A glutamate on a helix of the target, an HTH hxlR-type domain-containing protein from Methanobrevibacter, meets the starting nanobody in two ways: it pairs with a lysine and lies against a valine. Hydrophobic side chains sit close by, so the binder faces both charged and oily surface.

Target sequence: MNVNTQLKNFPIDNVIQLIRKKWVVQIINDLFFGKTRFHEFKEDKPKLSNRVLSSCLKEMEDNGLIKRIVDKYDKKNVRYYLTEKGRSLNKIIYEMAIFSVDSEDYTDQTKDELKTVFKERLL

Starting nanobody: QLQLVESGGGLVQAGGSMRLSCAASGTSNIPSMGWHRQAPGKQRELVAKIVGSTTYYDDSVKGRFTISRDNTKNTVYLQMNSLKVEDTAVYYCAAATLSNPDLLYWGQGTQVTVSS

The two are predicted to dock like this:
Amino acid sequence: MNVNTQLKNFPIDNVIQLIRKKWVVQIINDLFFGKTRFHEFKEDKPKLSNRVLSSCLKEMEDNGLIKRIVDKYDKKNVRYYLTEKGRSLNKIIYEMAIFSVDSEDYTDQTKDELKTVFKERLL
Amino acid sequence: QLQLVESGGGLVQAGGSMRLSCAASGTSNIPSMGWHRQAPGKQRELVAKIVGSTTYYDDSVKGRFTISRDNTKNTVYLQMNSLKVEDTAVYYCAAATLSNPDLLYWGQGTQVTVSS
Repeated sequence: MNVNTQLKNFPIDNVIQLIRKKWVVQIINDLFFGKTRFHEFKEDKPKLSNRVLSSCLKEMEDNGLIKRIVDKYDKKNVRYYLTEKGRSLNKIIYEMAIFSVDSEDYTDQTKDELKTVFKERLL
Repeated sequence: QLQLVESGGGLVQAGGSMRLSCAASGTSNIPSMGWHRQAPGKQRELVAKIVGSTTYYDDSVKGRFTISRDNTKNTVYLQMNSLKVEDTAVYYCAAATLSNPDLLYWGQGTQVTVSS
């Protein structure tokens, strides 16, 4: 009974690899909420540097989660959009948001309103 | 940060109509926008708000006022029909962000005066 037993990867590890880099979940959420521009991703993230954001967007593009679109006539007009693969994370982001809302010390009315918004944007 | 600019107030006859506008700038992540009003000697009270695509109205304005939002301009509107003298107040635009959902940001207000 001395058979080498290799630890198999769990199926959830694939998702972890996609979202493990710092800020990835937050940027995916921003994309569901209609942000598409580099500066918009930074608006509410004071600790997010330009260098880190650039690296994060590049990795998300390489992993097939987003696509980068440059305007044909205005090379400064760059926008980012979720791919079909990126959009398929919607329910994961939704459940993370609901867990966070329920964990916070908000009024019941605020919780209900936040859940309404997340349901509309992610589901 | 988030800035709110109201427009459209003024003087109107009872039974008339008026449209208020509020433009938001400084952030694109504003899940909730709406209108409050404060009559002389009274507390500021909610008139209408829109949370995502869901609208909420105070009972005193249901059927007469309509709130709407243009997400491309980050602008909320209040269409006020069948105006009554008791609608006279300063109308304030209000907004909440996802990062601070319990904190309301306020505009400077616009006077609405309904004369009989």

All structures and outcomes here come from computation, not from experiment. Numbering runs sequentially along each chain rather than following an antibody scheme.

That glutamate is E113, and its partners are K49 and V51 of the binder's CDR2 loop. CDR1 reaches target E43 and V117, while CDR3 lies against target F33, Y106, T110, L114 and F118. Each variant makes one substitution in the running best, initially the starting nanobody.

Does N to F at position 29, in CDR1, reduce the binder's affinity for the target?

Result: No, predicted affinity increases, and F29 is carried forward. The asparagine only grazes target F33, K35 and D44, whereas the phenylalanine rests against F33, V117 and R121. Covering this largely nonpolar surface probably helps. Binder T27 and S28 also gain hydrogen bonds to target E43 and K35, respectively.

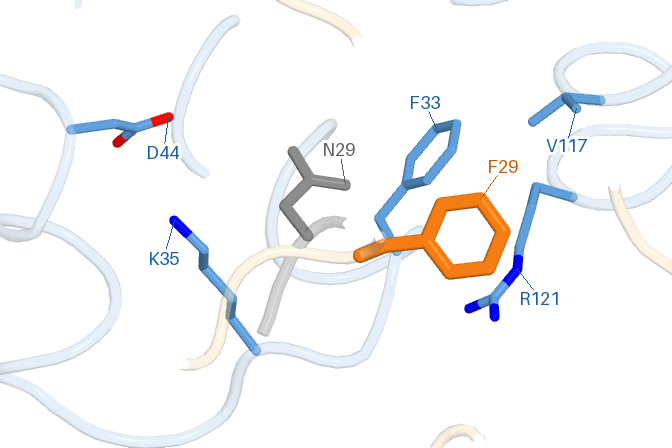
N to F at position 29 near target F33, V117 and R121, with the old side chain gray, the new one orange and target residues blue. These views use one predicted model apiece and draw its polar contacts as dashes; some don't hold up in repeat predictions, and the text doesn't count them.

Does S to N at position 32, in CDR1, undermine what the running best already does well?

Result: No, it is predicted to keep pace, and S32 stays. The serine skims target E113, and the asparagine forms a hydrogen bond with it. That bond may only repay the cost of drawing both groups away from water.

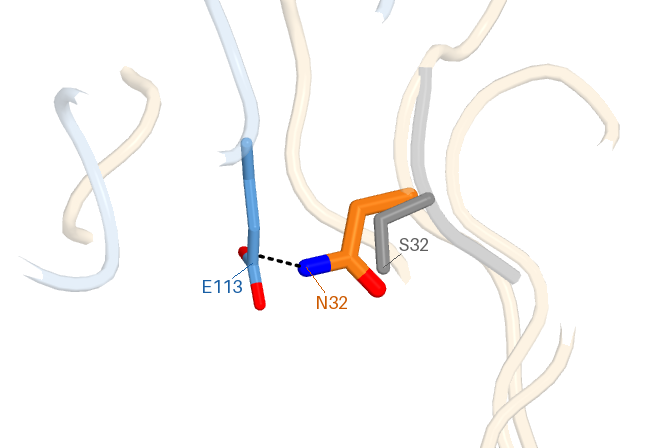
S to N at position 32, beside target E113.

Quick question: does D to V at position 102, in CDR3, make the nanobody bind better?

Result: No, it is predicted to bind worse, so D102 stays. Aspartate touches target Y106 and T110 and hydrogen-bonds to the latter. Valine keeps only the Y106 contact, and binder P101 also loses touch with T110. The target's hydroxyl seems to need a polar partner here.

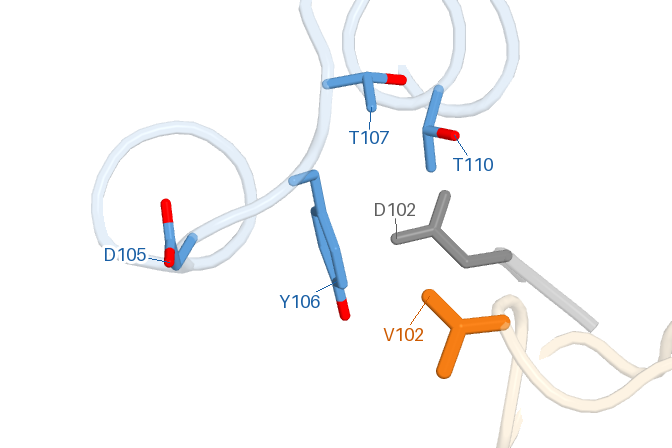
D to V at position 102, with target Y106, T107 and T110.

What does P to L at position 31, in CDR1, do to the binder's affinity?

Result: It raises predicted affinity, and L31 joins the running best. Proline contacts only target V117, while leucine spans E113, L114 and V117. This broader coverage of the helix apparently outweighs the loss of hydrogen bonds from binder T27 and S28 to target E43 and K35.

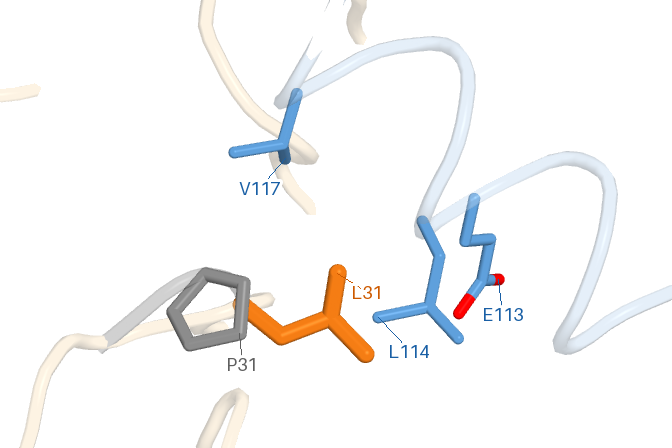
P to L at position 31, with target E113, L114 and V117.

Does G to L at position 52, in CDR2, reduce affinity for the target?

Result: Yes, predicted affinity falls sharply, and G52 stays. Glycine hardly meets target V117 and E120, and leucine presses against both. However, neighboring binder S53 loses its backbone and side-chain hydrogen bonds to E120. The added bulk probably disturbs a close polar fit that is worth more than the new contacts.

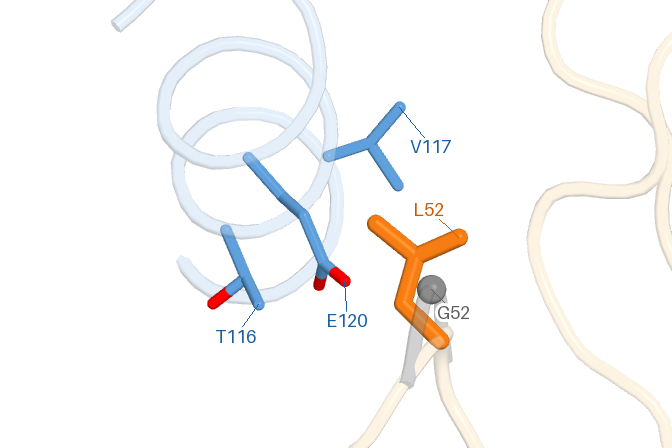
G to L at position 52, with target T116, V117 and E120.

Does F to Y at position 29 undermine the running best's hold on the target?

Result: No, modelled binding keeps pace, and F29 is retained. In the current running best, the phenylalanine lies against target D30, F33 and K35. Tyrosine preserves those contacts and adds a hydrogen bond to D30. The shared aromatic ring seems to do the useful work, with little extra from the hydroxyl.

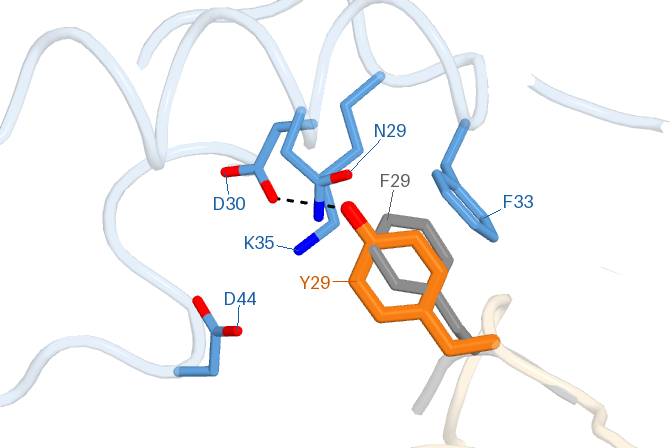
F to Y at position 29, with target D30, F33 and K35.

Does V to S at position 51, in CDR2, make the nanobody bind better?

Result: No, it is expected to bind worse, so V51 remains. Both side chains touch target E113, so the contacts alone do not explain the drop. One possibility is that valine's methyl groups cover the carbon stem of the glutamate better than a small, polar serine can.

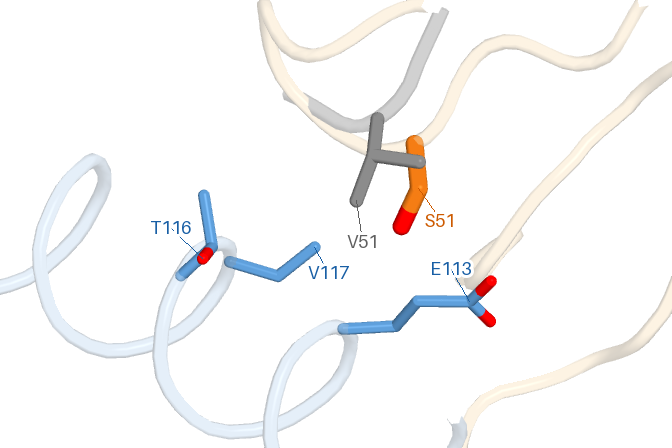
V to S at position 51, with target E113, T116 and V117.

What does L to F at position 31 do to affinity for the target?

Result: Nothing meaningful; computed affinity holds steady, and L31 is kept. Phenylalanine meets the same target residues as leucine, E113, L114 and V117, while some contacts elsewhere come and go. This patch appears to accept either an aliphatic or an aromatic side chain with enough reach.

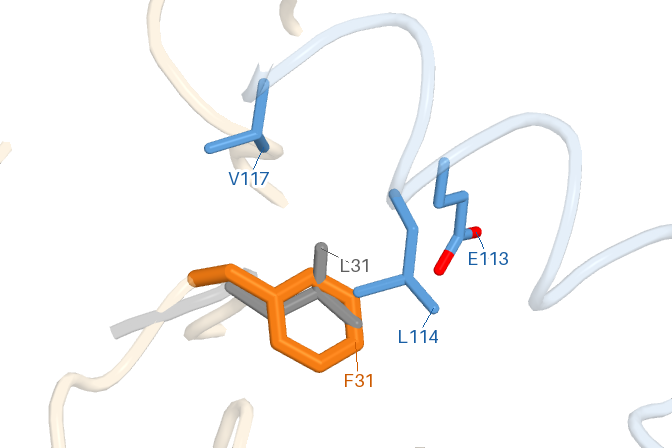
L to F at position 31, with target E113, L114 and V117.

Does P to V at position 101, in CDR3, reduce the binder's affinity?

Result: Yes, predicted affinity decreases, and P101 stays. Valine still sits against target Y106, T110 and L114, but binder D102 loses its hydrogen bond to T110, and binder L31 loses contact with target V117. Proline restricts the backbone, so it may hold the loop in a shape that positions other residues well.

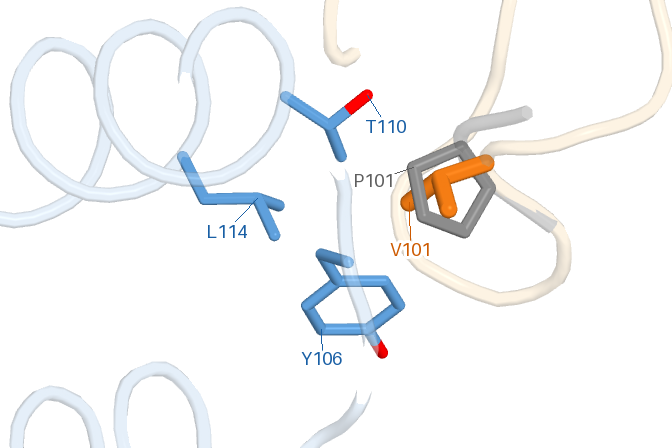
P to V at position 101, with target Y106, T110 and L114.

Does D to E at position 102 undermine what the running best already does well?

Result: No, it builds on it, with better predicted binding, and E102 is carried forward. Aspartate at this stage offers a hydrogen bond to target T110. Glutamate keeps that bond, settles against Y106 and T110, and hydrogen-bonds to both the backbone and side chain of target T107. Since the charge is unchanged, the likely advantage is the reach of one extra methylene group.

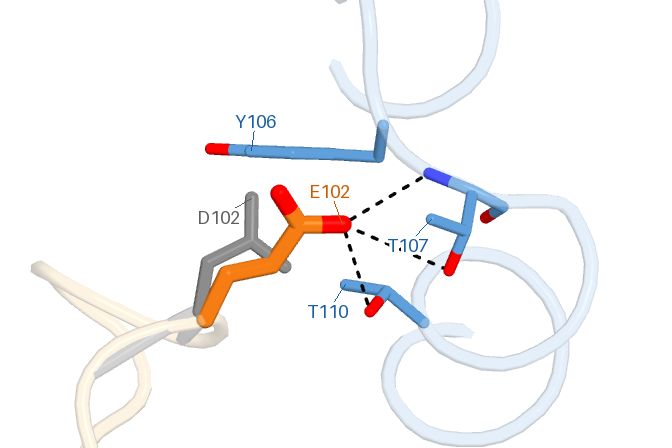
D to E at position 102, with target Y106, T107 and T110.

Quick question: does L to G at position 31 improve binding?

Result: No, predicted binding is worse, and L31 remains. Where leucine covers target E113, L114 and V117, glycine only brushes V117. Removing the side chain presumably leaves this stretch of helix uncovered, and it may also loosen the binder's loop.

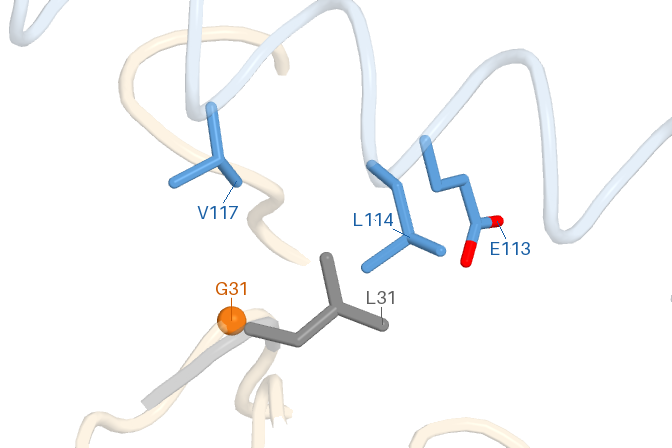
L to G at position 31, with target E113, L114 and V117.

What does V to H at position 51 do to the binder's affinity?

Result: It lowers predicted affinity, so V51 is kept. Valine now touches target E113 and T116, and so does histidine, leaving no clear cause in the contacts. Taken with the serine variant, this suggests a preference for a compact nonpolar side chain over more polar ones, smaller or larger.

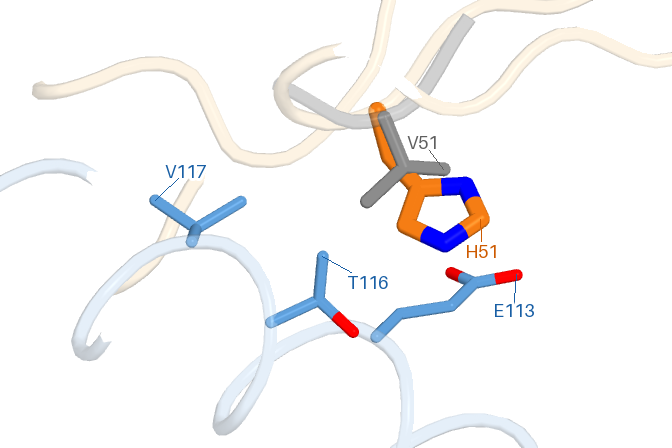
V to H at position 51, with target E113, T116 and V117.

Does T to R at position 27, in CDR1, reduce affinity for the target?

Result: No, computed affinity seems steady, and T27 stays. Threonine and arginine both lean on target E43. Although arginine brings the opposite charge, no salt bridge appears in the model, which may be why it adds nothing.

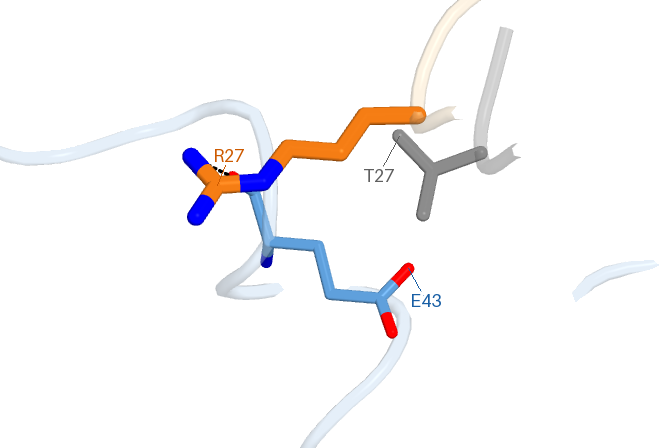
T to R at position 27, beside target E43.

Does P to L at position 101 undermine the running best's fit to the target?

Result: Yes, predicted binding suffers badly, and P101 is retained. Leucine keeps proline's contacts with target Y106, T110 and L114, but binder E102 loses its contact with Y106 and its hydrogen bond to the backbone of target T107. As with valine, the neighboring residue gives up a bond, supporting the idea that proline shapes this loop.

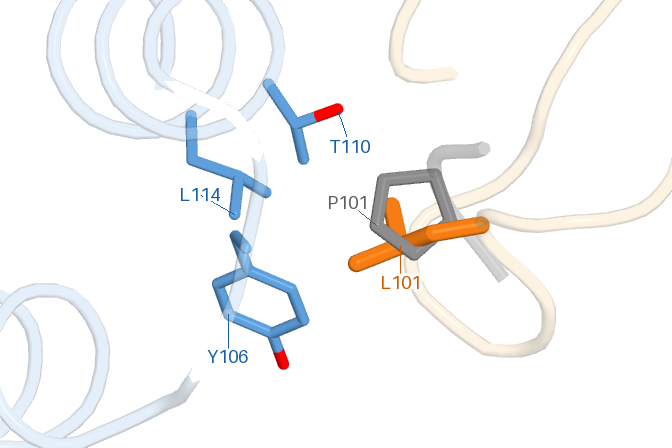
P to L at position 101, with target Y106, T110 and L114.

Does L to D at position 31 make the nanobody bind better?

Result: No, it is predicted to bind far worse, so L31 stays. Of leucine's packing against target E113, L114 and V117, aspartate keeps only L114, and it puts a negative charge close to E113. Repulsion on top of lost coverage would explain why it fares worse than glycine does.

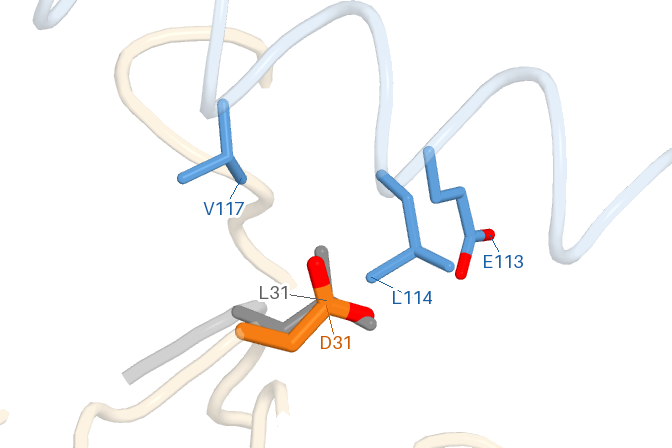
L to D at position 31, with target E113, L114 and V117.

What does G to Y at position 52 do to affinity for the target?

Result: It lowers modelled affinity, and G52 remains. Tyrosine lies against target E120 and R121, where glycine makes only glancing contact with V117 and E120. Binder S53 again loses its hydrogen bonds to E120. Two different bulky residues bring the same loss, suggesting that S53 needs a small neighbor.

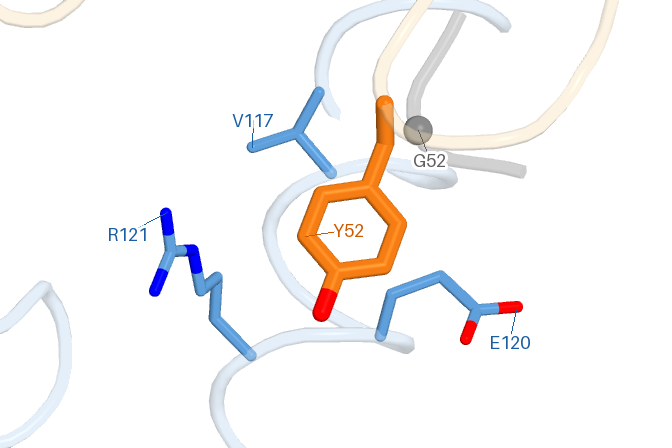
G to Y at position 52, with target V117, E120 and R121.

Does L to R at position 98, in CDR3, reduce the binder's affinity?

Result: Yes, predicted affinity decreases, and L98 is kept. Leucine rests on target F33, while arginine reaches both F33 and F118, so lost contact is not the explanation. Placing a charged group in this hydrophobic spot without an acidic partner may cost more than the added contact returns.

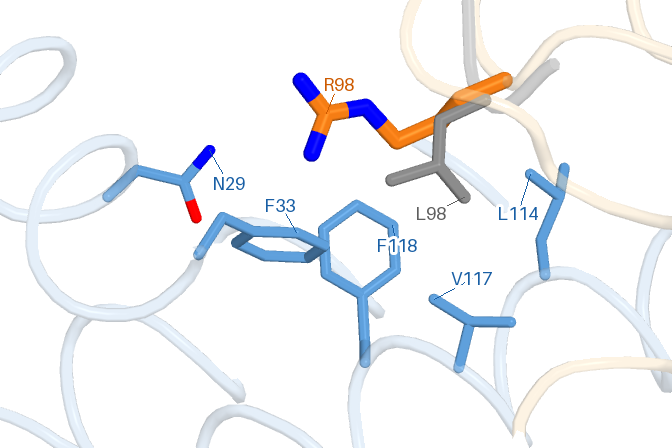
L to R at position 98, with target F33, L114, V117 and F118.

The best design overall combines N to F at position 29, P to L at position 31 and D to E at position 102. Its predicted binding is far better than that of the starting nanobody, and its interface is modelled with moderate confidence.

Final sequence: QLQLVESGGGLVQAGGSMRLSCAASGTSFILSMGWHRQAPGKQRELVAKIVGSTTYYDDSVKGRFTISRDNTKNTVYLQMNSLKVEDTAVYYCAAATLSNPELLYWGQGTQVTVSS

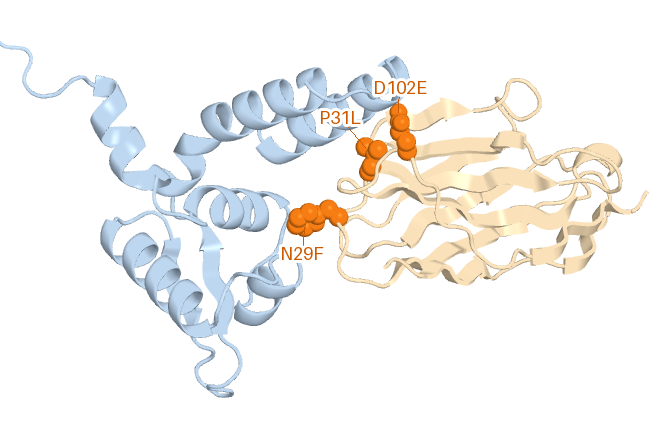
The whole final complex, with the target pale blue, the binder pale orange and the side chains that differ from the start as orange spheres.

Against this target, the predictions favor a hydrophobic center with well-placed polar contacts around it. In the center, they favor an aromatic ring at binder position 29 and leucine at 98, both against target F33, and leucine or phenylalanine at 31 across target E113, L114 and V117. A compact nonpolar valine suits position 51. Binder K49 forms a salt bridge with target E113 in both the starting and final designs, though no variant tests it.

Around that center, the predictions favor glutamate at binder position 102, long enough to bond with target T107 and T110, and proline at 101, which seems to hold it in place. Glycine at 52 likewise appears to let binder S53 bond with target E120.

The changes they disfavor are a negative charge or a missing side chain at 31, serine or histidine at 51, bulk at 52, arginine at 98, valine or leucine at 101, and valine at 102. An extra hydrogen bond at 29 or 32, or a positive charge at 27, is tolerated but brings no predicted gain.